# Mutating an antibody Fv against a head-tail adaptor protein

Our target is the head-tail adaptor protein from Hyphomicrobiales: MAKRSGAGSLNSVVVFRKRVDVEDEYGNPVGGGWQDQFETAARLAPRFGGSEGVTAARLEAKQPYNLTVRSELRTRGVETTWQVYDKRGGTNPAGEPRRTFNIKTITNPDERNAYLEMLVVEGEAS

We start from this Fv, numbered sequentially along each chain: VH: QVQLVESGGGLVQPGGSLRLSCAASGFTLSSYLMSWVRQAPGKGLEWVSAINGKTGDTYYADSVKGRFTISRDNSKNTLYLQMNSLRAEDTAVYYCARLPYNSIYNPDAGVWGQGTLVTVSS VL: QSALTQPASVSGSPGQSITISCTGTSSNIGLYDDVSWYQQHPGKAPKLMIYGVSKRPSGVSNRFSGSKSGNTASLTISGLQAGDEADYYCSSFDDSLSGEVFGTGTKVEIK

Every structure and outcome here is computed, with effects drawn from comparing predicted interfaces rather than from measurement.

## VH K54N and S103A

When we model VH K54N with S103A, the complex is destabilized. VH Lys54 forms a salt bridge with target Glu79, while VH Ser103 only grazes target Asp36 and Gln37. A short, neutral asparagine cannot keep that bridge, which may explain the loss, though either mutation could contribute. We keep the starting design.

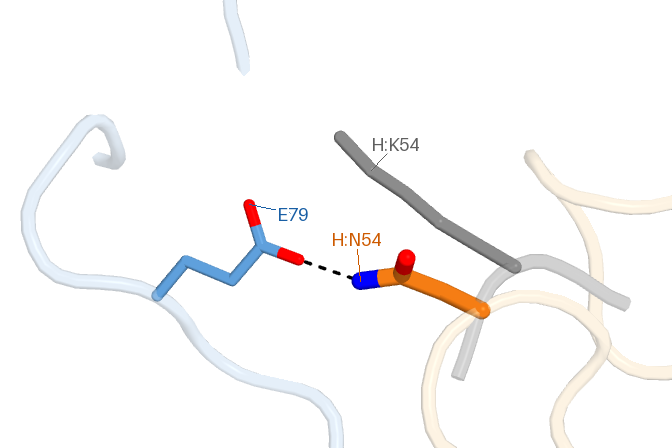
VH K54N near target Glu79, with the old side chain gray, the new one orange and the target blue. Each close-up shows one of several predicted models, with close polar atoms joined by dashes; the text follows the consensus of the predictions, so the two can differ.

## VH Y101S and N102R

Introducing VH Y101S and N102R greatly increases predicted affinity. The old residues hardly engage the target. Now VH Ser101 makes a backbone hydrogen bond to target Arg74, and VH Arg102 hydrogen-bonds to target Thr40 and the Glu39 backbone and forms a salt bridge with Glu72. A long, positive side chain plausibly suits these two acidic neighbors, despite target Arg74 nearby.

The pose shifts too. VH Leu33 gains contact with target Arg74, VH Asn52 bonds to the target's Leu73 backbone, and VH Asp57 pairs with target Arg76. Some packing by VH Ala50 and Lys54 goes, as does a hydrogen bond from VL Tyr32 to target Thr40. We cannot divide the credit, and both mutations enter the running best.

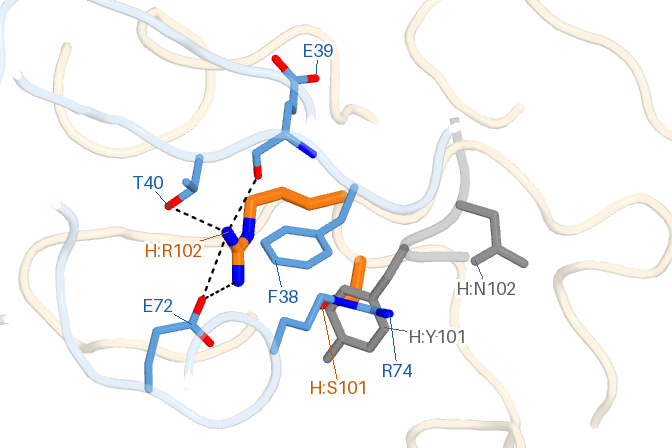
VH Y101S and N102R among target Glu39, Thr40, Glu72 and Arg74, with the old binder laid onto the new pose.

## VL F93Y

We assess VL F93Y, and the predicted verdict is a gain. In the running best, this CDR-L3 phenylalanine has no consistent target contact, whereas tyrosine brushes target Glu72. Its hydroxyl may suit that polar neighbor, but so light a touch explains little. We carry it forward.

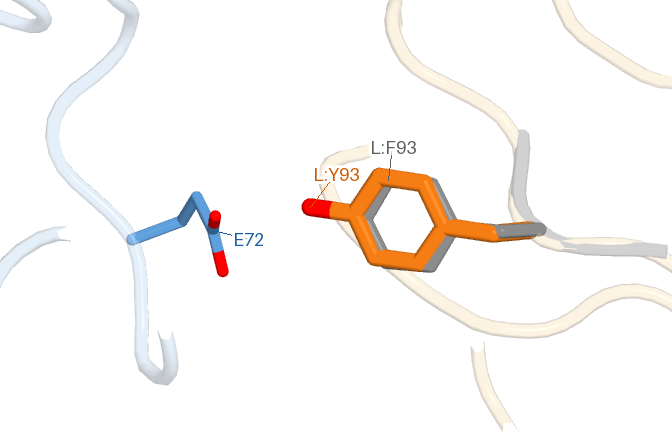
VL F93Y beside target Glu72.

## VL D95W

Think of VL D95W as a large downgrade to predicted binding. VL Asp95 forms a salt bridge with target Arg70, and with tryptophan there the binder has no reliable placement. Trading a complementary charge for a bulky ring is the likely cause, and aspartate stays.

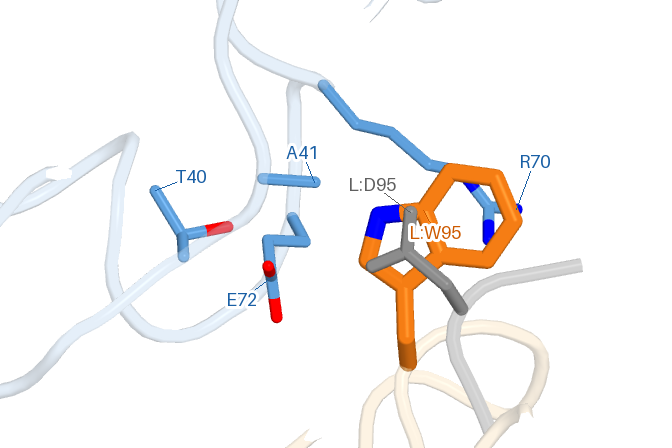
VL D95W near target Arg70 and Glu72.

## VH A50W and VL S98H

Modeled together, VH A50W and VL S98H strongly destabilize the complex. The small original residues sit just within reach of target Leu73 and Glu72, respectively. Larger rings may crowd this loop, although the variant's structure is too uncertain to tell. We keep neither.

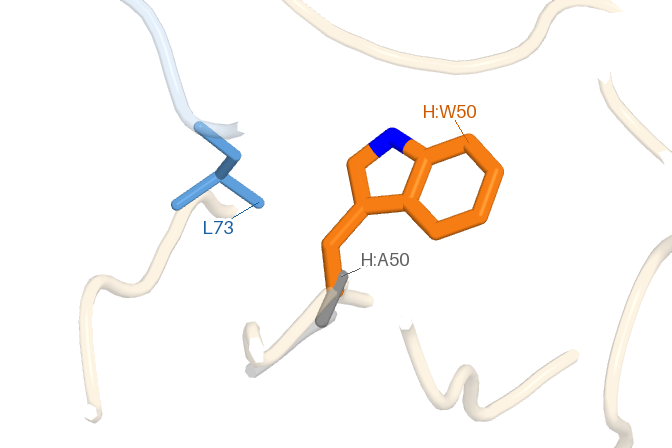
VH A50W near target Leu73, laid onto the earlier pose.

## VH L33I and A50Y

Introducing VH L33I and A50Y sharply decreases predicted affinity. VH Leu33 rests against target Leu73 and Arg74, and isoleucine, branching closer to the backbone, may fit less well. Tyrosine again puts a ring at VH position 50. Either could be responsible, and the running best stands.

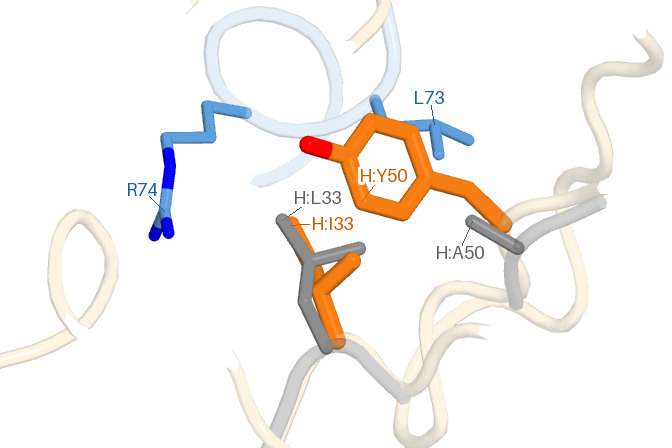
VH L33I and A50Y by target Leu73 and Arg74, laid onto the earlier pose.

## VH L33F and D57I

For VH L33F with D57I, the computed verdict is a heavy loss. Phenylalanine adds bulk where leucine already meets target Leu73 and Arg74, while isoleucine removes the charge that pairs with target Arg76. Shape and charge change together, so we cannot separate them. Both mutations are dropped.

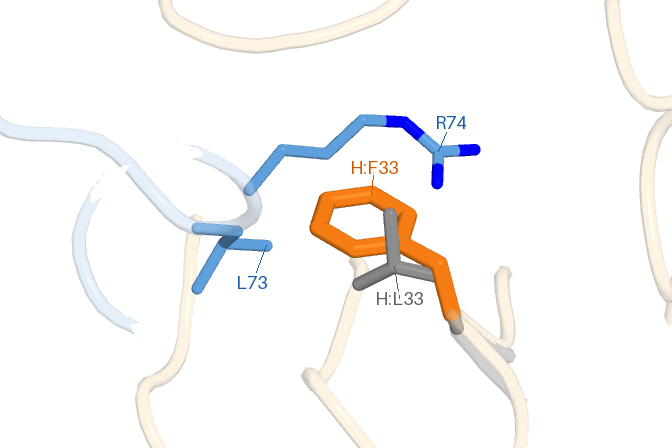
VH L33F by target Leu73 and Arg74, laid onto the earlier pose.

## VL D33R

Think of VL D33R as a major downgrade to expected binding. VL Asp33 makes a salt bridge with target Lys87 and a backbone hydrogen bond to target Glu39. Arginine reverses the charge, probably turning attraction to the lysine into repulsion, and no dependable pose emerges. We retain aspartate.

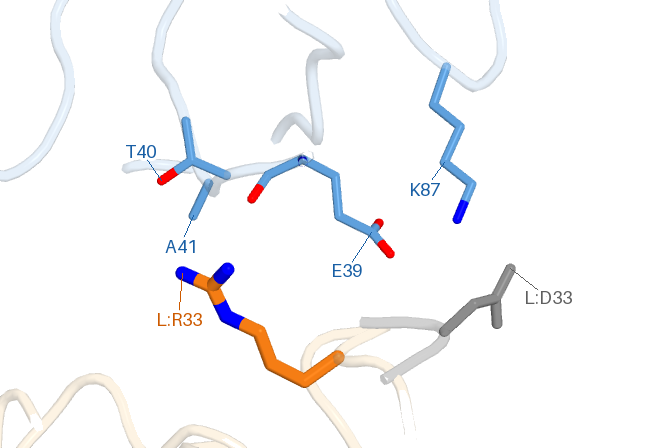
VL D33R near target Glu39 and Lys87, laid onto the earlier pose.

## VH I104R and VL D33R

When VH I104R is modeled with VL D33R, the complex is greatly destabilized. VH Ile104 lies against target Val15, Asp36 and Phe38, and bonds backbone to backbone with Gln37. That partly hydrophobic patch may resist a charged side chain. But VL D33R is already very damaging alone, so we learn little about VH position 104, and keep neither.

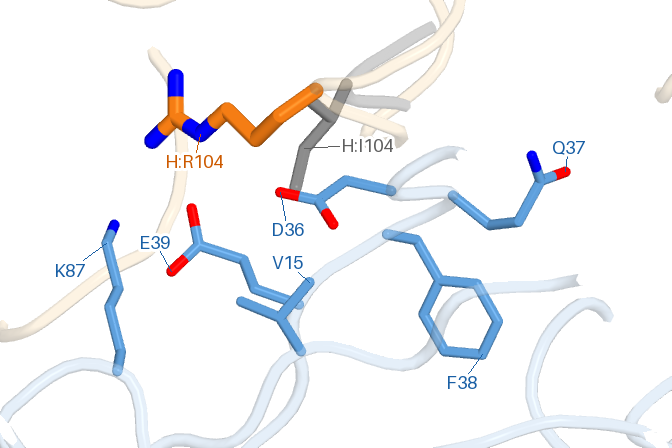
VH I104R by target Val15, Asp36, Gln37 and Phe38, laid onto the earlier pose.

## VH S103M and VL D34Y

Introducing VH S103M and VL D34Y lowers predicted affinity steeply. VH Ser103 skims target Gln37, Phe38 and Arg74, and VL Asp34 just reaches target Glu39. These faint contacts do not explain the drop, though there may be little room for larger side chains. The running best is unchanged.

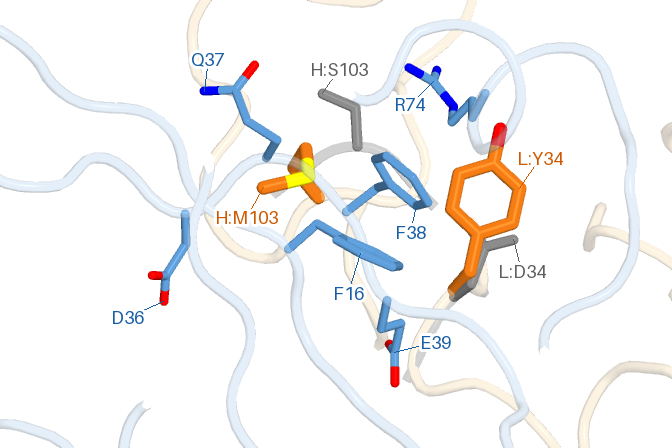
VH S103M and VL D34Y near target Gln37, Phe38, Glu39 and Arg74, laid onto the earlier pose.

## VL D33V and D95E

We assess VL D33V with D95E, and the predicted verdict is a large loss. Valine cannot form the salt bridge to target Lys87. Glutamate preserves the charge facing target Arg70 but holds it farther out. The lost bridge could suffice, so glutamate's own effect remains unknown. Both aspartates stay.

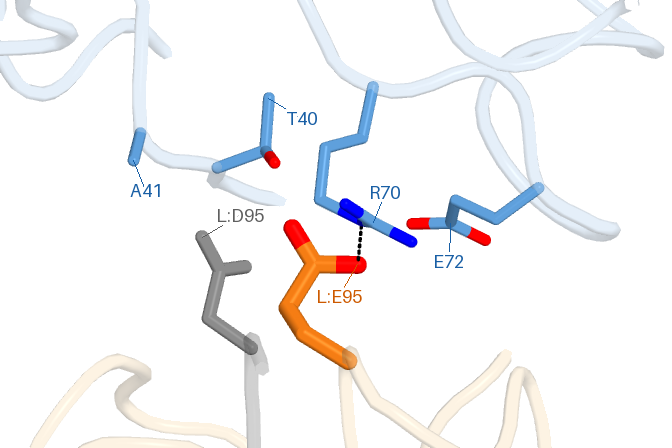
VL D95E near target Arg70 and Glu72.

## VH S101G and I104V

Think of VH S101G with I104V as a severe downgrade to modeled binding. Both positions make backbone hydrogen bonds, to target Arg74 and Gln37 respectively. Glycine may loosen CDR-H3, and valine offers less surface to target Val15 and Phe38. We set the pair aside.

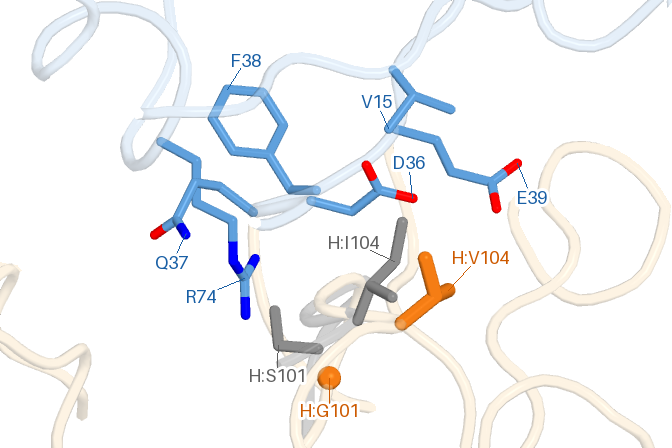
VH S101G and I104V with target Val15, Gln37, Phe38 and Arg74.

## VH S101Q

When we model VH S101Q, the complex is strongly destabilized. Serine bonds to target Arg74 through its backbone, which glutamine could also do, yet the variant finds no convincing pose. Perhaps a flexible polar chain settles poorly here, but the contacts leave the cause open. Serine remains.

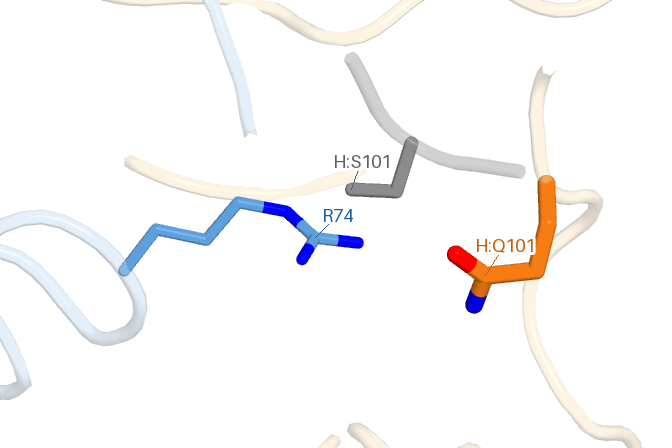
VH S101Q beside target Arg74, laid onto the earlier pose.

## VH K54Y and Y105L

Introducing VH K54Y and Y105L greatly reduces computed affinity. The first mutation removes the positive partner of target Glu79, and the second removes the ring lying against target Gln35. Either loss could matter, and neither mutation goes forward.

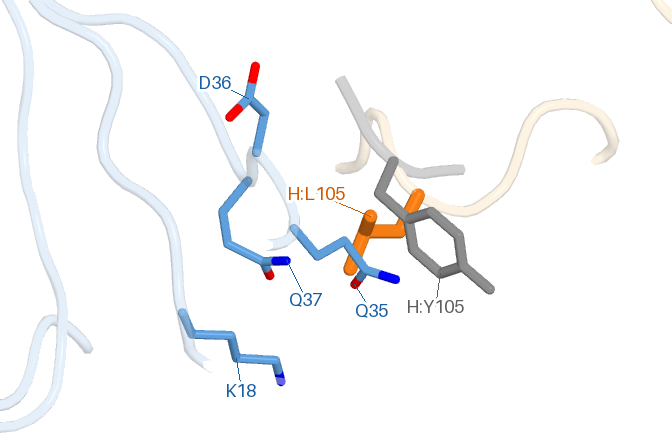
VH Y105L near target Gln35, laid onto the earlier pose.

## VL L31K and D33S

For VL L31K with D33S, the predicted verdict is a steep loss. VL Leu31 lightly touches target Val13, Ala41 and Arg88, so lysine brings positive charge toward an arginine. Serine, meanwhile, gives up the salt bridge to target Lys87. Both plausibly suit this basic patch poorly, and we keep the running best.

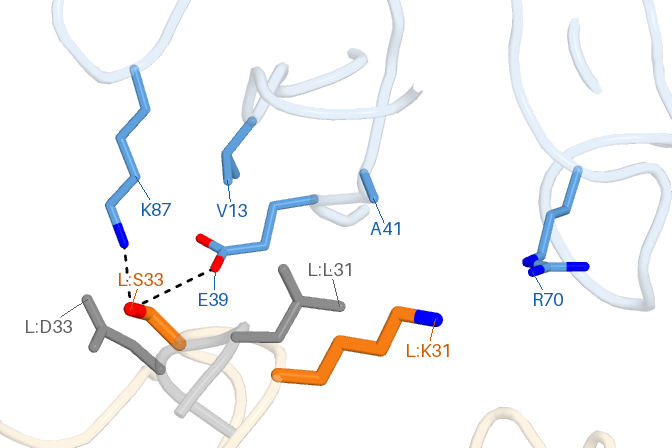
VL L31K and D33S near target Val13, Glu39, Ala41 and Lys87.

## VH S101G

Think of VH S101G alone as a large downgrade to predicted binding. Glycine could in principle keep the backbone bond to target Arg74, so added loop flexibility is a reasonable suspect. It also suffices to explain the earlier loss alongside VH I104V, leaving valine's effect unresolved. We discard the variant.

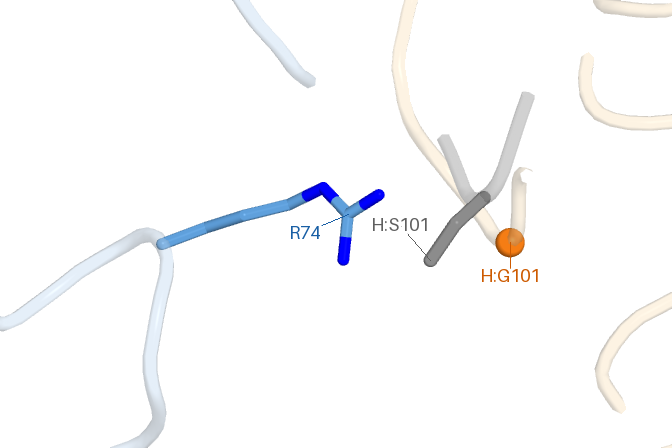
VH S101G beside target Arg74.

## VH S101W and VL G99V

When VH S101W and VL G99V are modeled, the complex is stabilized. VH Trp101 keeps the backbone bond to target Arg74, adds packing against Leu73 and Arg74, and hydrogen-bonds to Glu72. Elsewhere, VH Ser103 bonds to the target's Gln37 backbone, VL Asp95 gains a backbone bond to target Arg70, and VH Arg102 no longer sits close to target Arg74.

The indole may combine a rigid surface and a well-placed donor in a way that glycine, serine, glutamine and the original tyrosine do not. VL position 99 has no consistent target contact before or after, but valine could act indirectly, so the credit belongs to the pair. We keep both.

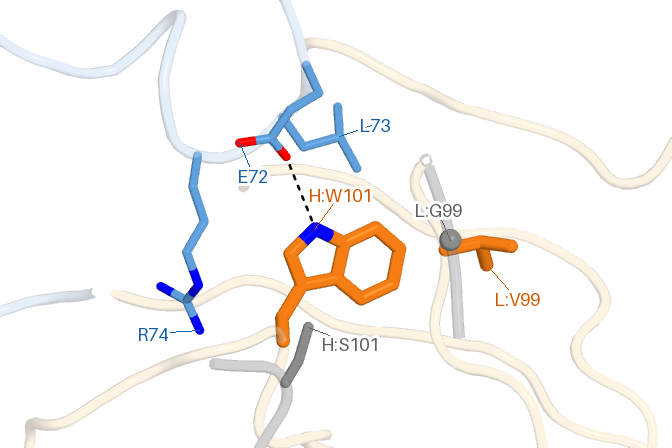
VH S101W and VL G99V with target Glu72, Leu73 and Arg74.

## What this target wants from a binder

Our best design carries VH Y101W and N102R with VL F93Y and G99V, and is predicted to bind far better than the start: VH: QVQLVESGGGLVQPGGSLRLSCAASGFTLSSYLMSWVRQAPGKGLEWVSAINGKTGDTYYADSVKGRFTISRDNSKNTLYLQMNSLRAEDTAVYYCARLPWRSIYNPDAGVWGQGTLVTVSS VL: QSALTQPASVSGSPGQSITISCTGTSSNIGLYDDVSWYQQHPGKAPKLMIYGVSKRPSGVSNRFSGSKSGNTASLTISGLQAGDEADYYCSSYDDSLSVEVFGTGTKVEIK

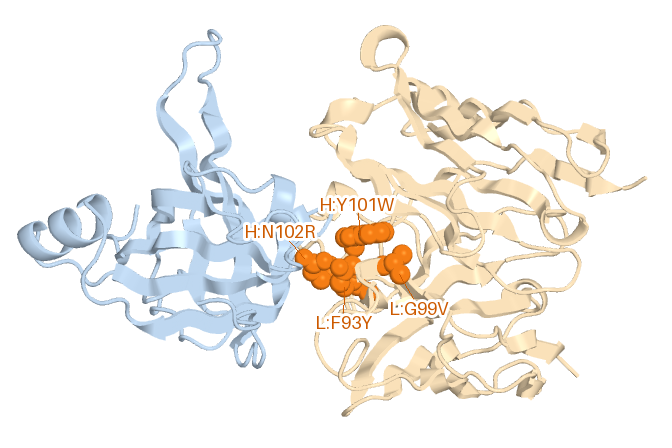
The final complex, with the target pale blue, the binder pale orange and side chains that differ from the start as orange spheres.

The predictions favor a CDR-H3 that spans the target's Gln35–Ala41 strand and its Glu72–Arg74 stretch. That means tryptophan at VH 101, arginine at VH 102 reaching target Glu72, a hydrophobic VH Ile104 over target Val15 and Phe38, and an aromatic VH Tyr105 against target Gln35. VH Leu33 and Tyr59 cover target Leu73, while VL Tyr32 lies along the strand.

Around this center, they favor complementary charges: VL Asp33 for target Lys87, VL Asp95 for target Arg70, VH Asp57 for target Arg76, and VH Lys54 for target Glu79. The case is firmest for the two VL aspartates, each mutated alone.

They disfavor removing those charges or placing glycine or glutamine at VH 101. More tentatively, since the evidence comes from paired mutations, they disfavor reshaping VH Leu33 or adding bulk at VH Ala50, VH Ser103, VL Asp34 and VL Ser98.